# Substitutions in a nanobody directed at a response regulatory domain

The target is a response regulatory domain-containing protein from Rhodobacterales.

Target sequence: MRVLFVDDEADILELIEIAIDFEDDIHPVFAPSGLEAIELIQAEPFDVIVLDVMMPWPDGPEVLRIARSAENQNNAKIVMCTAKTSPEDEQELRALGADHVLHKPFKPLKLADYLRNL

Starting nanobody, numbered sequentially rather than by an antibody scheme: QGQLVESGGGLVQPGGSLRLSCADAGSIDGVLYMAWYRQAPGKERELVARIRLDGRAKYADFVKGRFTISRDNAKSTLYLQMNSLKPEDTAMYYCARVQQVGVSYRDYWGQGTRVTVSA

The two are predicted to dock like this:
Amino acid sequence: MRVLFVDDEADILELIEIAIDFEDDIHPVFAPSGLEAIELIQAEPFDVIVLDVMMPWPDGPEVLRIARSAENQNNAKIVMCTAKTSPEDEQELRALGADHVLHKPFKPLKLADYLRNL
Amino acid sequence: QGQLVESGGGLVQPGGSLRLSCADAGSIDGVLYMAWYRQAPGKERELVARIRLDGRAKYADFVKGRFTISRDNAKSTLYLQMNSLKPEDTAMYYCARVQQVGVSYRDYWGQGTRVTVSA
Repeated sequence: MRVLFVDDEADILELIEIAIDFEDDIHPVFAPSGLEAIELIQAEPFDVIVLDVMMPWPDGPEVLRIARSAENQNNAKIVMCTAKTSPEDEQELRALGADHVLHKPFKPLKLADYLRNL
Repeated sequence: QGQLVESGGGLVQPGGSLRLSCADAGSIDGVLYMAWYRQAPGKERELVARIRLDGRAKYADFVKGRFTISRDNAKSTLYLQMNSLKPEDTAMYYCARVQQVGVSYRDYWGQGTRVTVSA
């Protein structure tokens, strides 16, 4: 399973890397910005793309729009990661094309099983 | 945070065995893994083995089945069983706890125990 993780907070990416290090079936790719995420999305297909919503432009929703327009990502599941918990915020992200919404804070050691069950 | 204290090092002949212990009084809340590292004179510190609280373990390639990492949850003690020791295993051995703190992580280290493998 190839998974792209996108978050502008380096500490969050490092925590994710540590948390999934023991999982031999998960192959992470990390993008510290929307720009790097777009480059990676255009360069290779992913099974899962995990996008932080709140980033400097291009933000999570803009990266989502680009990923949904990319033919090499037609089979990718896109997870939006957000601190917002309202049903309206979730509906908005799903209307933009998100398959799932992951709420912050999440438990790092449960992330691998979450990804396996998408 | 708690304090980590290693013991069990010493002088041993090639082919011999040692069991290292690490007493750790720290909280297990947020522990990502515990580990053994080693540092030979003039070399960088390198990972030997690490273990999750659920018992899953990973080893450096140079271990080649000679070492076993384990943890006794009831005693809060980490172990490294070292068999078939070679002169190149001579190093200071450190235990570590890697633990989530907020949105980041911290490493907690012991002071080390010396292992010397020589004829």

All structures and binding outcomes here are predictions, untested by experiment.

Trial 1. The binder receives Gly30 to Asn and Val31 to Leu in CDR1, and Gln100 to Glu in CDR3. Gly30 has no stable contact, Val31 grazes target Leu109, and Gln100 rests against target Leu15 and Pro108. Predicted affinity comes out behind that of the starting design, which is retained. No reliable pose emerges, but a carboxylate may be poorly suited to such nonpolar neighbours.

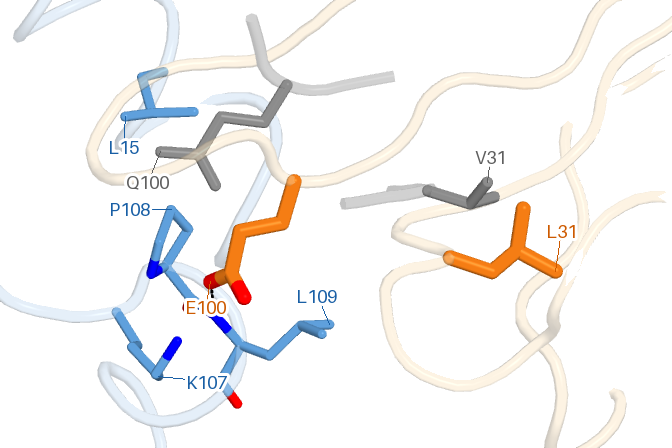
Gln100 to Glu and Val31 to Leu near target Leu15, Pro108 and Leu109, with old side chains gray, new ones orange and target residues blue. In every panel, a dashed line is a polar contact in that particular model; the text follows the consensus of the predictions, so the two can differ.

Trial 2. Val31 to Ala accompanies Arg52 to Tyr and Arg56 to Lys in CDR2. Arg52 hydrogen-bonds to the backbone of target Ile18 and Ala19 and touches Phe22 and Leu109, while Arg56 lies against target Phe22 and forms a salt bridge with Glu23. Computed affinity decreases greatly relative to the best design so far. The variant cannot be placed with confidence; perhaps a rigid ring fits position 52 badly.

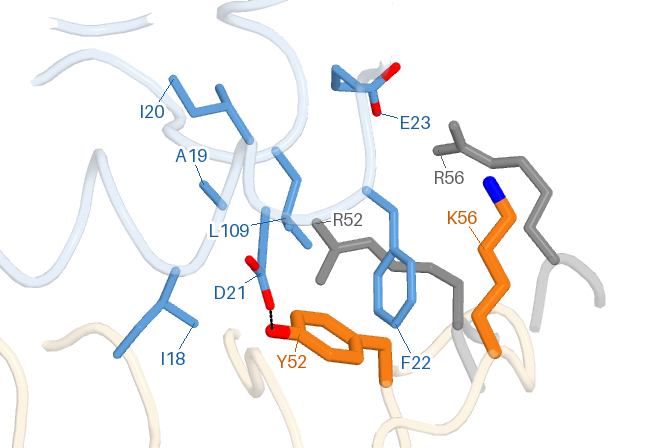
Arg52 to Tyr and Arg56 to Lys, with target Ile18 through Glu23 and Leu109.

Trial 3. Arg50 to Met and Arg56 to Glu alter two CDR2 residues that touch target Phe22 and pair with its neighbours Asp21 and Glu23, respectively. The prediction is that binding is sharply down. The model settles on no pose. Both positive charges are gone, and Glu56 plausibly repels the acidic target loop.

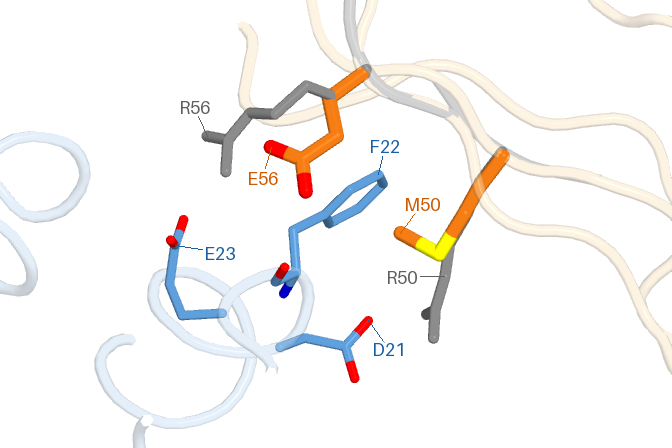
Arg50 to Met and Arg56 to Glu, overlaid on the earlier pose beside target Asp21, Phe22 and Glu23.

Trial 4. The substitutions are Tyr33 to Arg, Arg50 to Gln and Ser104 to Arg. Tyr33 in CDR1 contacts target Ile18 and Phe22, Arg50 pairs with target Asp21, and Ser104 in CDR3 meets target Asp11. In the modelled complex, the combination reduces affinity. Arg104 forms salt bridges with target Glu9 and Asp11, and neighbouring CDR3 residues gain contacts. However, Arg33 keeps only target Ile18, Gln50 keeps only target Phe22, and binder Lys58 loses its bridge to target Asp24. These losses apparently outweigh the gains.

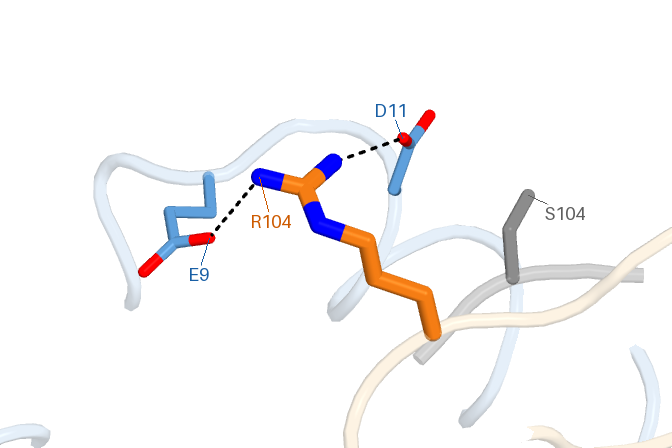
Ser104 to Arg, with target Glu9 and Asp11.

Trial 5. Leu32 to Lys, Lys58 to Val and Val103 to Trp span all three CDRs. Leu32 sits against target Ile18 and Leu109; Lys58 engages the target's Asp21 backbone, Phe22 and Asp24; Val103 skims target Asp11, Ile12 and Leu15. The model indicates severely impaired binding. The geometry is unresolved, although burying a charge at 32 and removing one at 58 could both be costly.

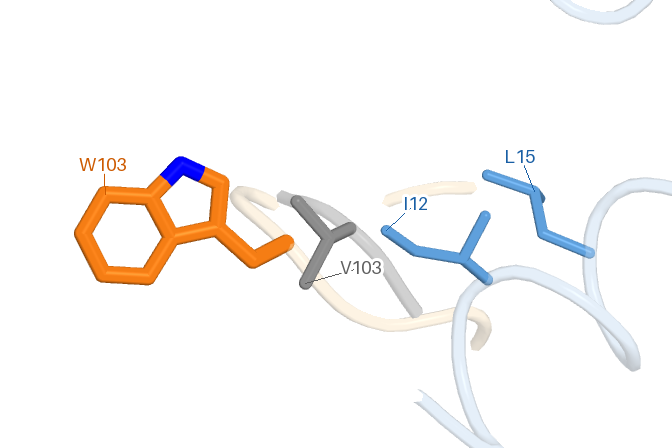
Val103 to Trp, overlaid on the earlier pose beside target Ile12 and Leu15.

Trial 6. Gly30 to Asp and Ala57 to Thr join Gln100 to Asp. Ala57 in CDR2 only brushes target Phe22, so the main contact altered is that of Gln100 with target Leu15 and Pro108. Predicted affinity falls behind the best design so far. With no dependable structure, an acid facing nonpolar surface is again a tentative explanation.

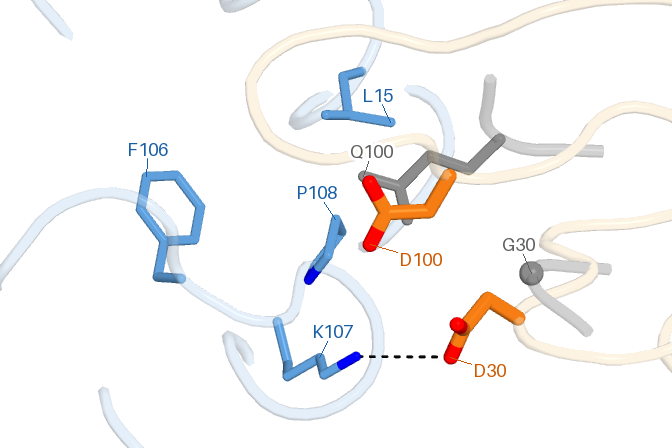
Gln100 to Asp and Gly30 to Asp, with target Leu15 and Phe106 through Pro108.

Trial 7. Leu32 to Met, Lys58 to Met and Val103 to Asn revisit the binder positions near target Ile18, Asp21 and Ile12, respectively. Expected affinity is greatly decreased, and the binding mode is uncertain. Methionine resembles lysine in length but lacks its charged amine, so lost polar contacts at 58 may contribute.

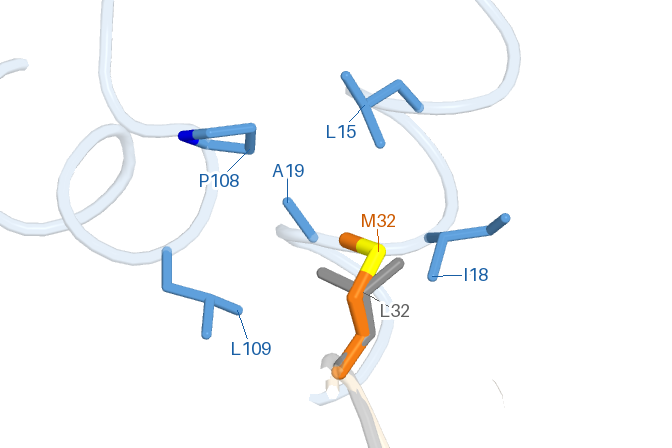
Leu32 to Met, with target Leu15, Ile18, Ala19, Pro108 and Leu109.

Trial 8. The binder takes Gly30 to Asp, Gln100 to Glu and Arg106 to Glu. Of the original residues, only Gln100 consistently touches the target, at Leu15 and Pro108. Binding is predicted to be down. No trustworthy pose results, but the added negative charge may disfavour approach to an already acidic surface.

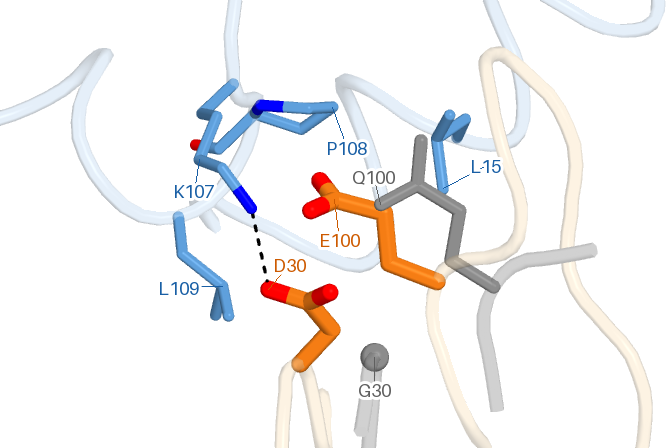
Gln100 to Glu and Gly30 to Asp, with target Leu15 and Lys107 through Leu109.

Trial 9. Ile28 to Leu changes a CDR1 residue without lasting target contact, and Arg56 to Gly changes the partner of target Phe22 and Glu23. For the computed complex, this is a strongly affinity-reducing change. New contacts cannot be assigned. Glycine is the likelier cause, since it removes both packing and charge and may loosen CDR2.

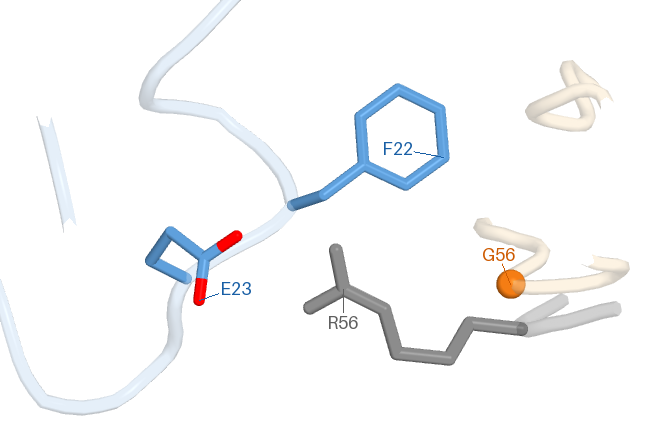
Arg56 to Gly, with target Phe22 and Glu23.

Trial 10. Arg56 to Lys, beside target Phe22 and Glu23, is paired with Tyr105 to Leu, replacing a CDR3 ring that rests on target Ile18. The model reports impaired binding. Lys56 keeps its predecessor's contacts and adds a hydrogen bond to the target Phe22 backbone, whereas Leu105 shifts to target Glu14 and Leu15. Elsewhere, binder Arg52 trades its hydrogen bond to target Ala19 for a bridge to Glu23. Losing the ring against Ile18 may matter, though that substitution is not isolated.

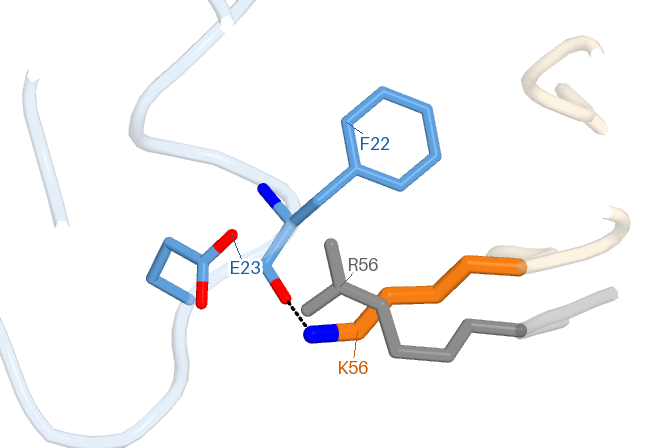
Arg56 to Lys, with target Phe22 and Glu23.

Trial 11. Tyr33 to Glu, Arg52 to Ser and Tyr105 to Phe all replace residues touching target Ile18. Predicted affinity comes out far behind the best design so far, without a well-defined complex. An acid at 33 and a small polar residue at 52 would probably cover target Ile18 and Phe22 poorly.

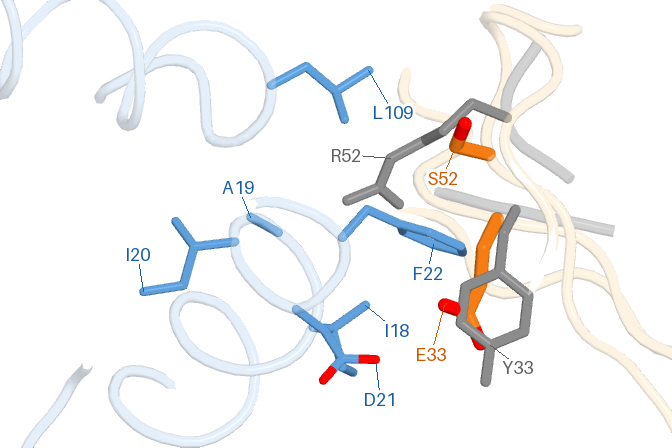
Arg52 to Ser and Tyr33 to Glu, with target Ile18 through Phe22 and Leu109.

Trial 12. Arg50 to Ala and Arg56 to Lys change the partners of target Asp21 and Glu23. Computed affinity is decreased, and the binder's placement is unreliable. Since lysine can preserve the contacts at 56, uncompensated loss of the salt bridge at 50 is a reasonable suspect.

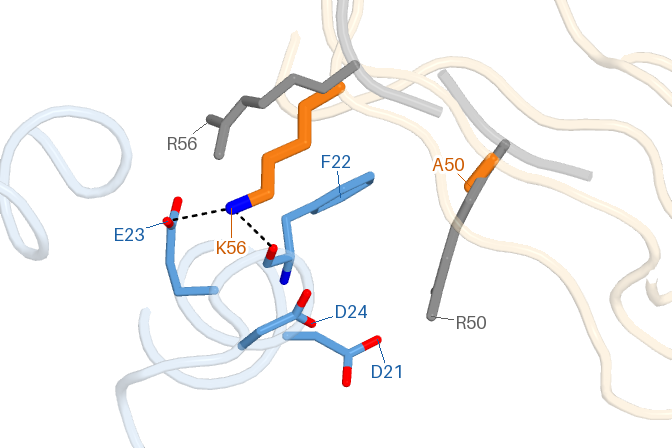
Arg56 to Lys and Arg50 to Ala, with target Asp21 through Asp24.

Trial 13. Arg50 to Thr and Arg56 to Glu replace the same arginines around target Phe22. The predicted result is that binding is steeply down, again with no credible pose. The larger loss than in trial 12 suggests that reversing the charge at 56 costs more than conserving it.

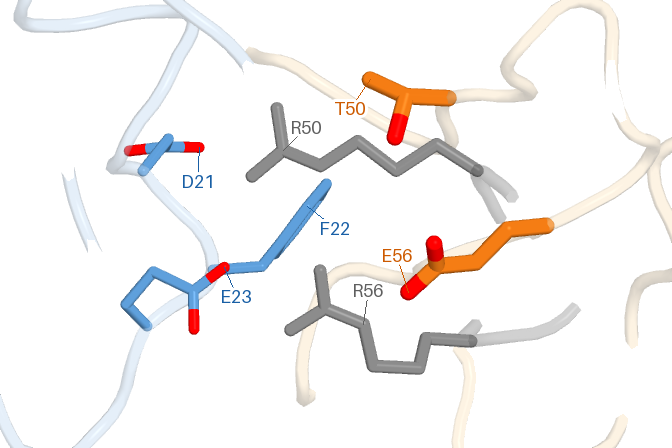
Arg50 to Thr and Arg56 to Glu, with target Asp21, Phe22 and Glu23.

Trial 14. Arg50 to Ser comes with Ile51 to Tyr and Val103 to Leu. Arg50 bridges to target Asp21, Ile51 grazes target Phe22, and Val103 scarcely reaches the target helix around Ile12. In the modelled complex, the change is roughly affinity-neutral, and it is not kept. Ser50 loses the bridge and Tyr51 remains peripheral, but Leu103 meets target Ile12 and Pro105, and binder Lys58 switches its bridge from target Asp24 to Asp21. These gains may offset the missing arginine.

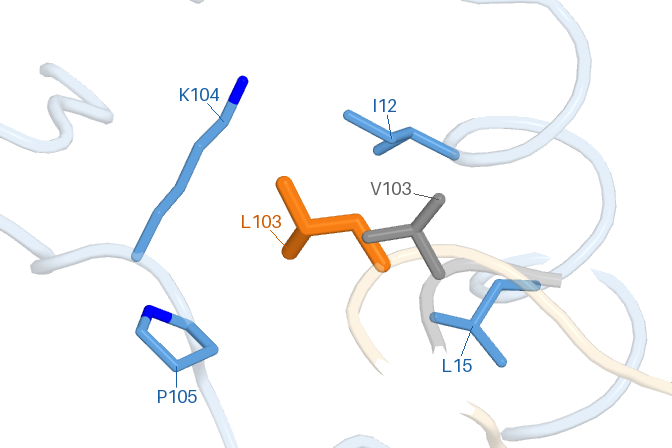
Val103 to Leu, with target Ile12, Leu15, Lys104 and Pro105.

Trial 15. Arg52 to Ile, Gln100 to Val and Val103 to Leu are combined. Arg52 bonds to the target backbone at Ile18 and Ala19, Gln100 contacts target Leu15 and Pro108, and Val103 makes only glancing contact. The model indicates improved binding, and all three substitutions are carried forward. Ile52 lies against target Phe22, Val100 against target Pro108, and Leu103 against target Ile12, Lys104, Pro105 and Phe106. Binder Leu32 also gains target Leu15 and Ala19. Broader nonpolar packing seems to outweigh the lost polar bonds, although no single substitution can be credited.

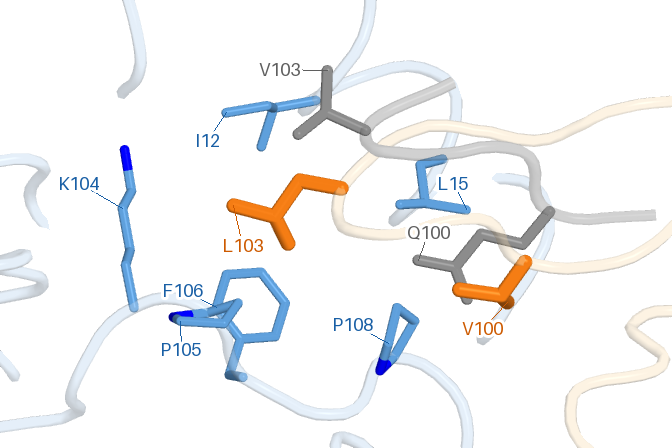
Val103 to Leu and Gln100 to Val, with target Ile12, Leu15, Lys104 through Phe106, and Pro108.

Trial 16. Ala57 to Thr alters a residue that brushes target Phe22, and Asp107 to Thr a CDR3 residue with no persistent contact. Predicted affinity comes out ahead of the best design so far, and both are kept. Neither threonine adds a contact, and binder Tyr105 loses one with target Leu15, so the contacts do not explain the gain.

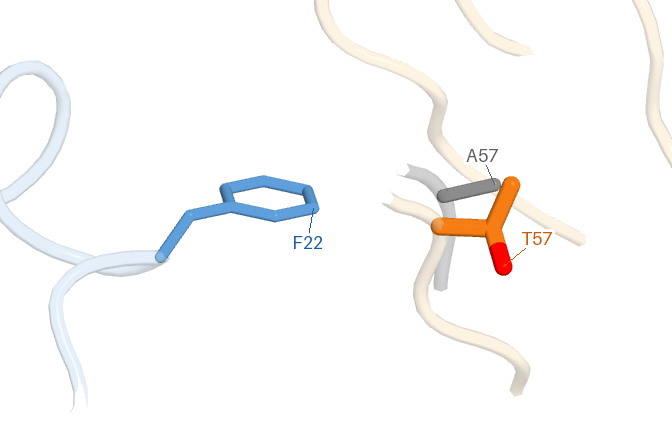
Ala57 to Thr, with target Phe22.

Trial 17. Gly30 to Asp and Val31 to Ala accompany Tyr105 to Val. The first two positions lightly touch target Leu109, while Tyr105 now hydrogen-bonds to target Glu14 and lies against it and Ile18. Expected affinity decreases greatly, leaving no convincing pose. Valine lacks tyrosine's reach and hydroxyl, which may weaken the hold on this helix; the added acid could also contribute.

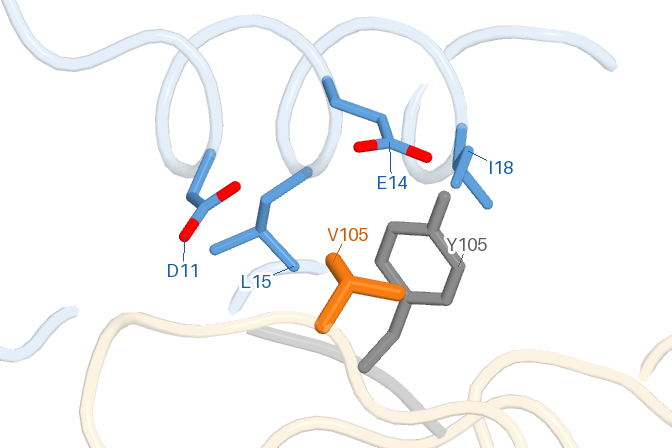
Tyr105 to Val, with target Asp11, Glu14, Leu15 and Ile18.

Trial 18. The substitutions are Val31 to Glu, Arg56 to Thr and Lys58 to Glu. Val31 skims target Leu109, while Arg56 and Lys58 bond to the target backbone and bridge to its Glu23 and Asp21, respectively. Binding is predicted to be far down. The arrangement is undetermined, but repulsion probably replaces attraction along this acidic stretch.

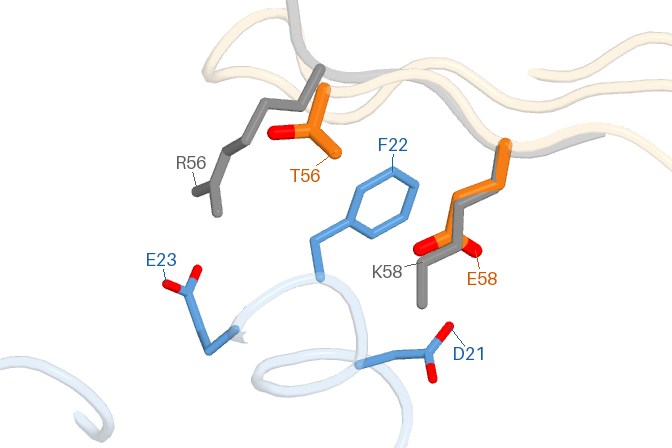
Lys58 to Glu and Arg56 to Thr, overlaid on the earlier pose beside target Asp21, Phe22 and Glu23.

Trial 19. Ile52 to Val shortens the side chain on target Phe22, and Val100 to Phe enlarges the one on target Pro108. For the computed complex, the pair strongly reduces affinity, and no secure pose is found. Crowding at 100 or looser packing at 52 could be responsible.

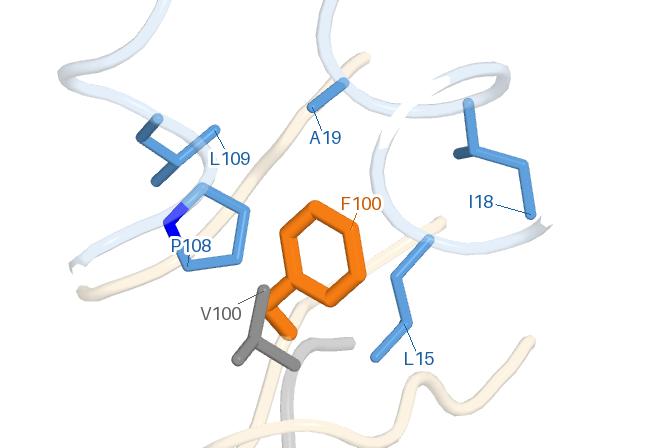
Val100 to Phe, with target Leu15, Ile18, Ala19, Pro108 and Leu109.

The best design overall is that of trial 16, predicted to bind far better than the start. It carries Arg52 to Ile, Ala57 to Thr, Gln100 to Val, Val103 to Leu and Asp107 to Thr.

Final sequence: QGQLVESGGGLVQPGGSLRLSCADAGSIDGVLYMAWYRQAPGKERELVARIILDGRTKYADFVKGRFTISRDNAKSTLYLQMNSLKPEDTAMYYCARVQVVGLSYRTYWGQGTRVTVSA

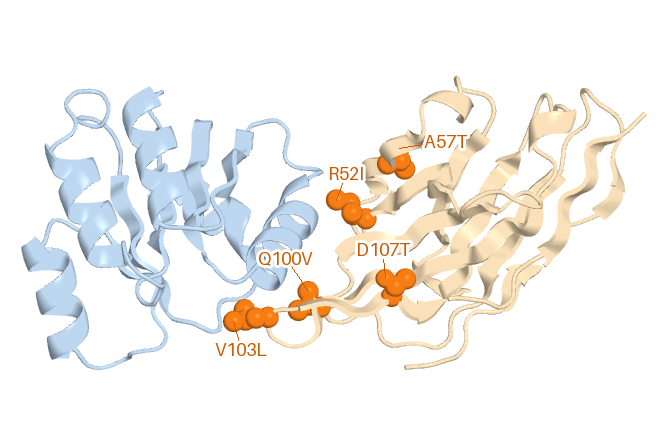
The final complex, with the target pale blue, the binder pale orange and side chains that differ from the start as orange spheres.

The predictions favor a binder that combines close nonpolar packing with positive charge in CDR2. Binder Arg50, Arg56 and Lys58 surround target Phe22 and pair with its acidic neighbours Asp21 and Glu23, although Arg50 appears replaceable when other contacts compensate. Aliphatic side chains suit the hydrophobic surface: Leu32 on target Leu15, Ile18, Ala19 and Leu109, Ile52 on target Phe22, Val100 on target Pro108, and Leu103 between target Ile12 and the Lys104 to Phe106 loop. Binder Tyr33 and Tyr105 cover target Ile18, with Tyr105 also bonding to target Glu14.

The predictions disfavor variants that remove the positive charge at binder position 56 or 58, add acids to CDR1 or position 100, put charges at 32 or 33, lose the ring at 105, or place bulky aromatics at 52, 100 or 103. Because every trial combines substitutions, each preference for an individual position remains an inference.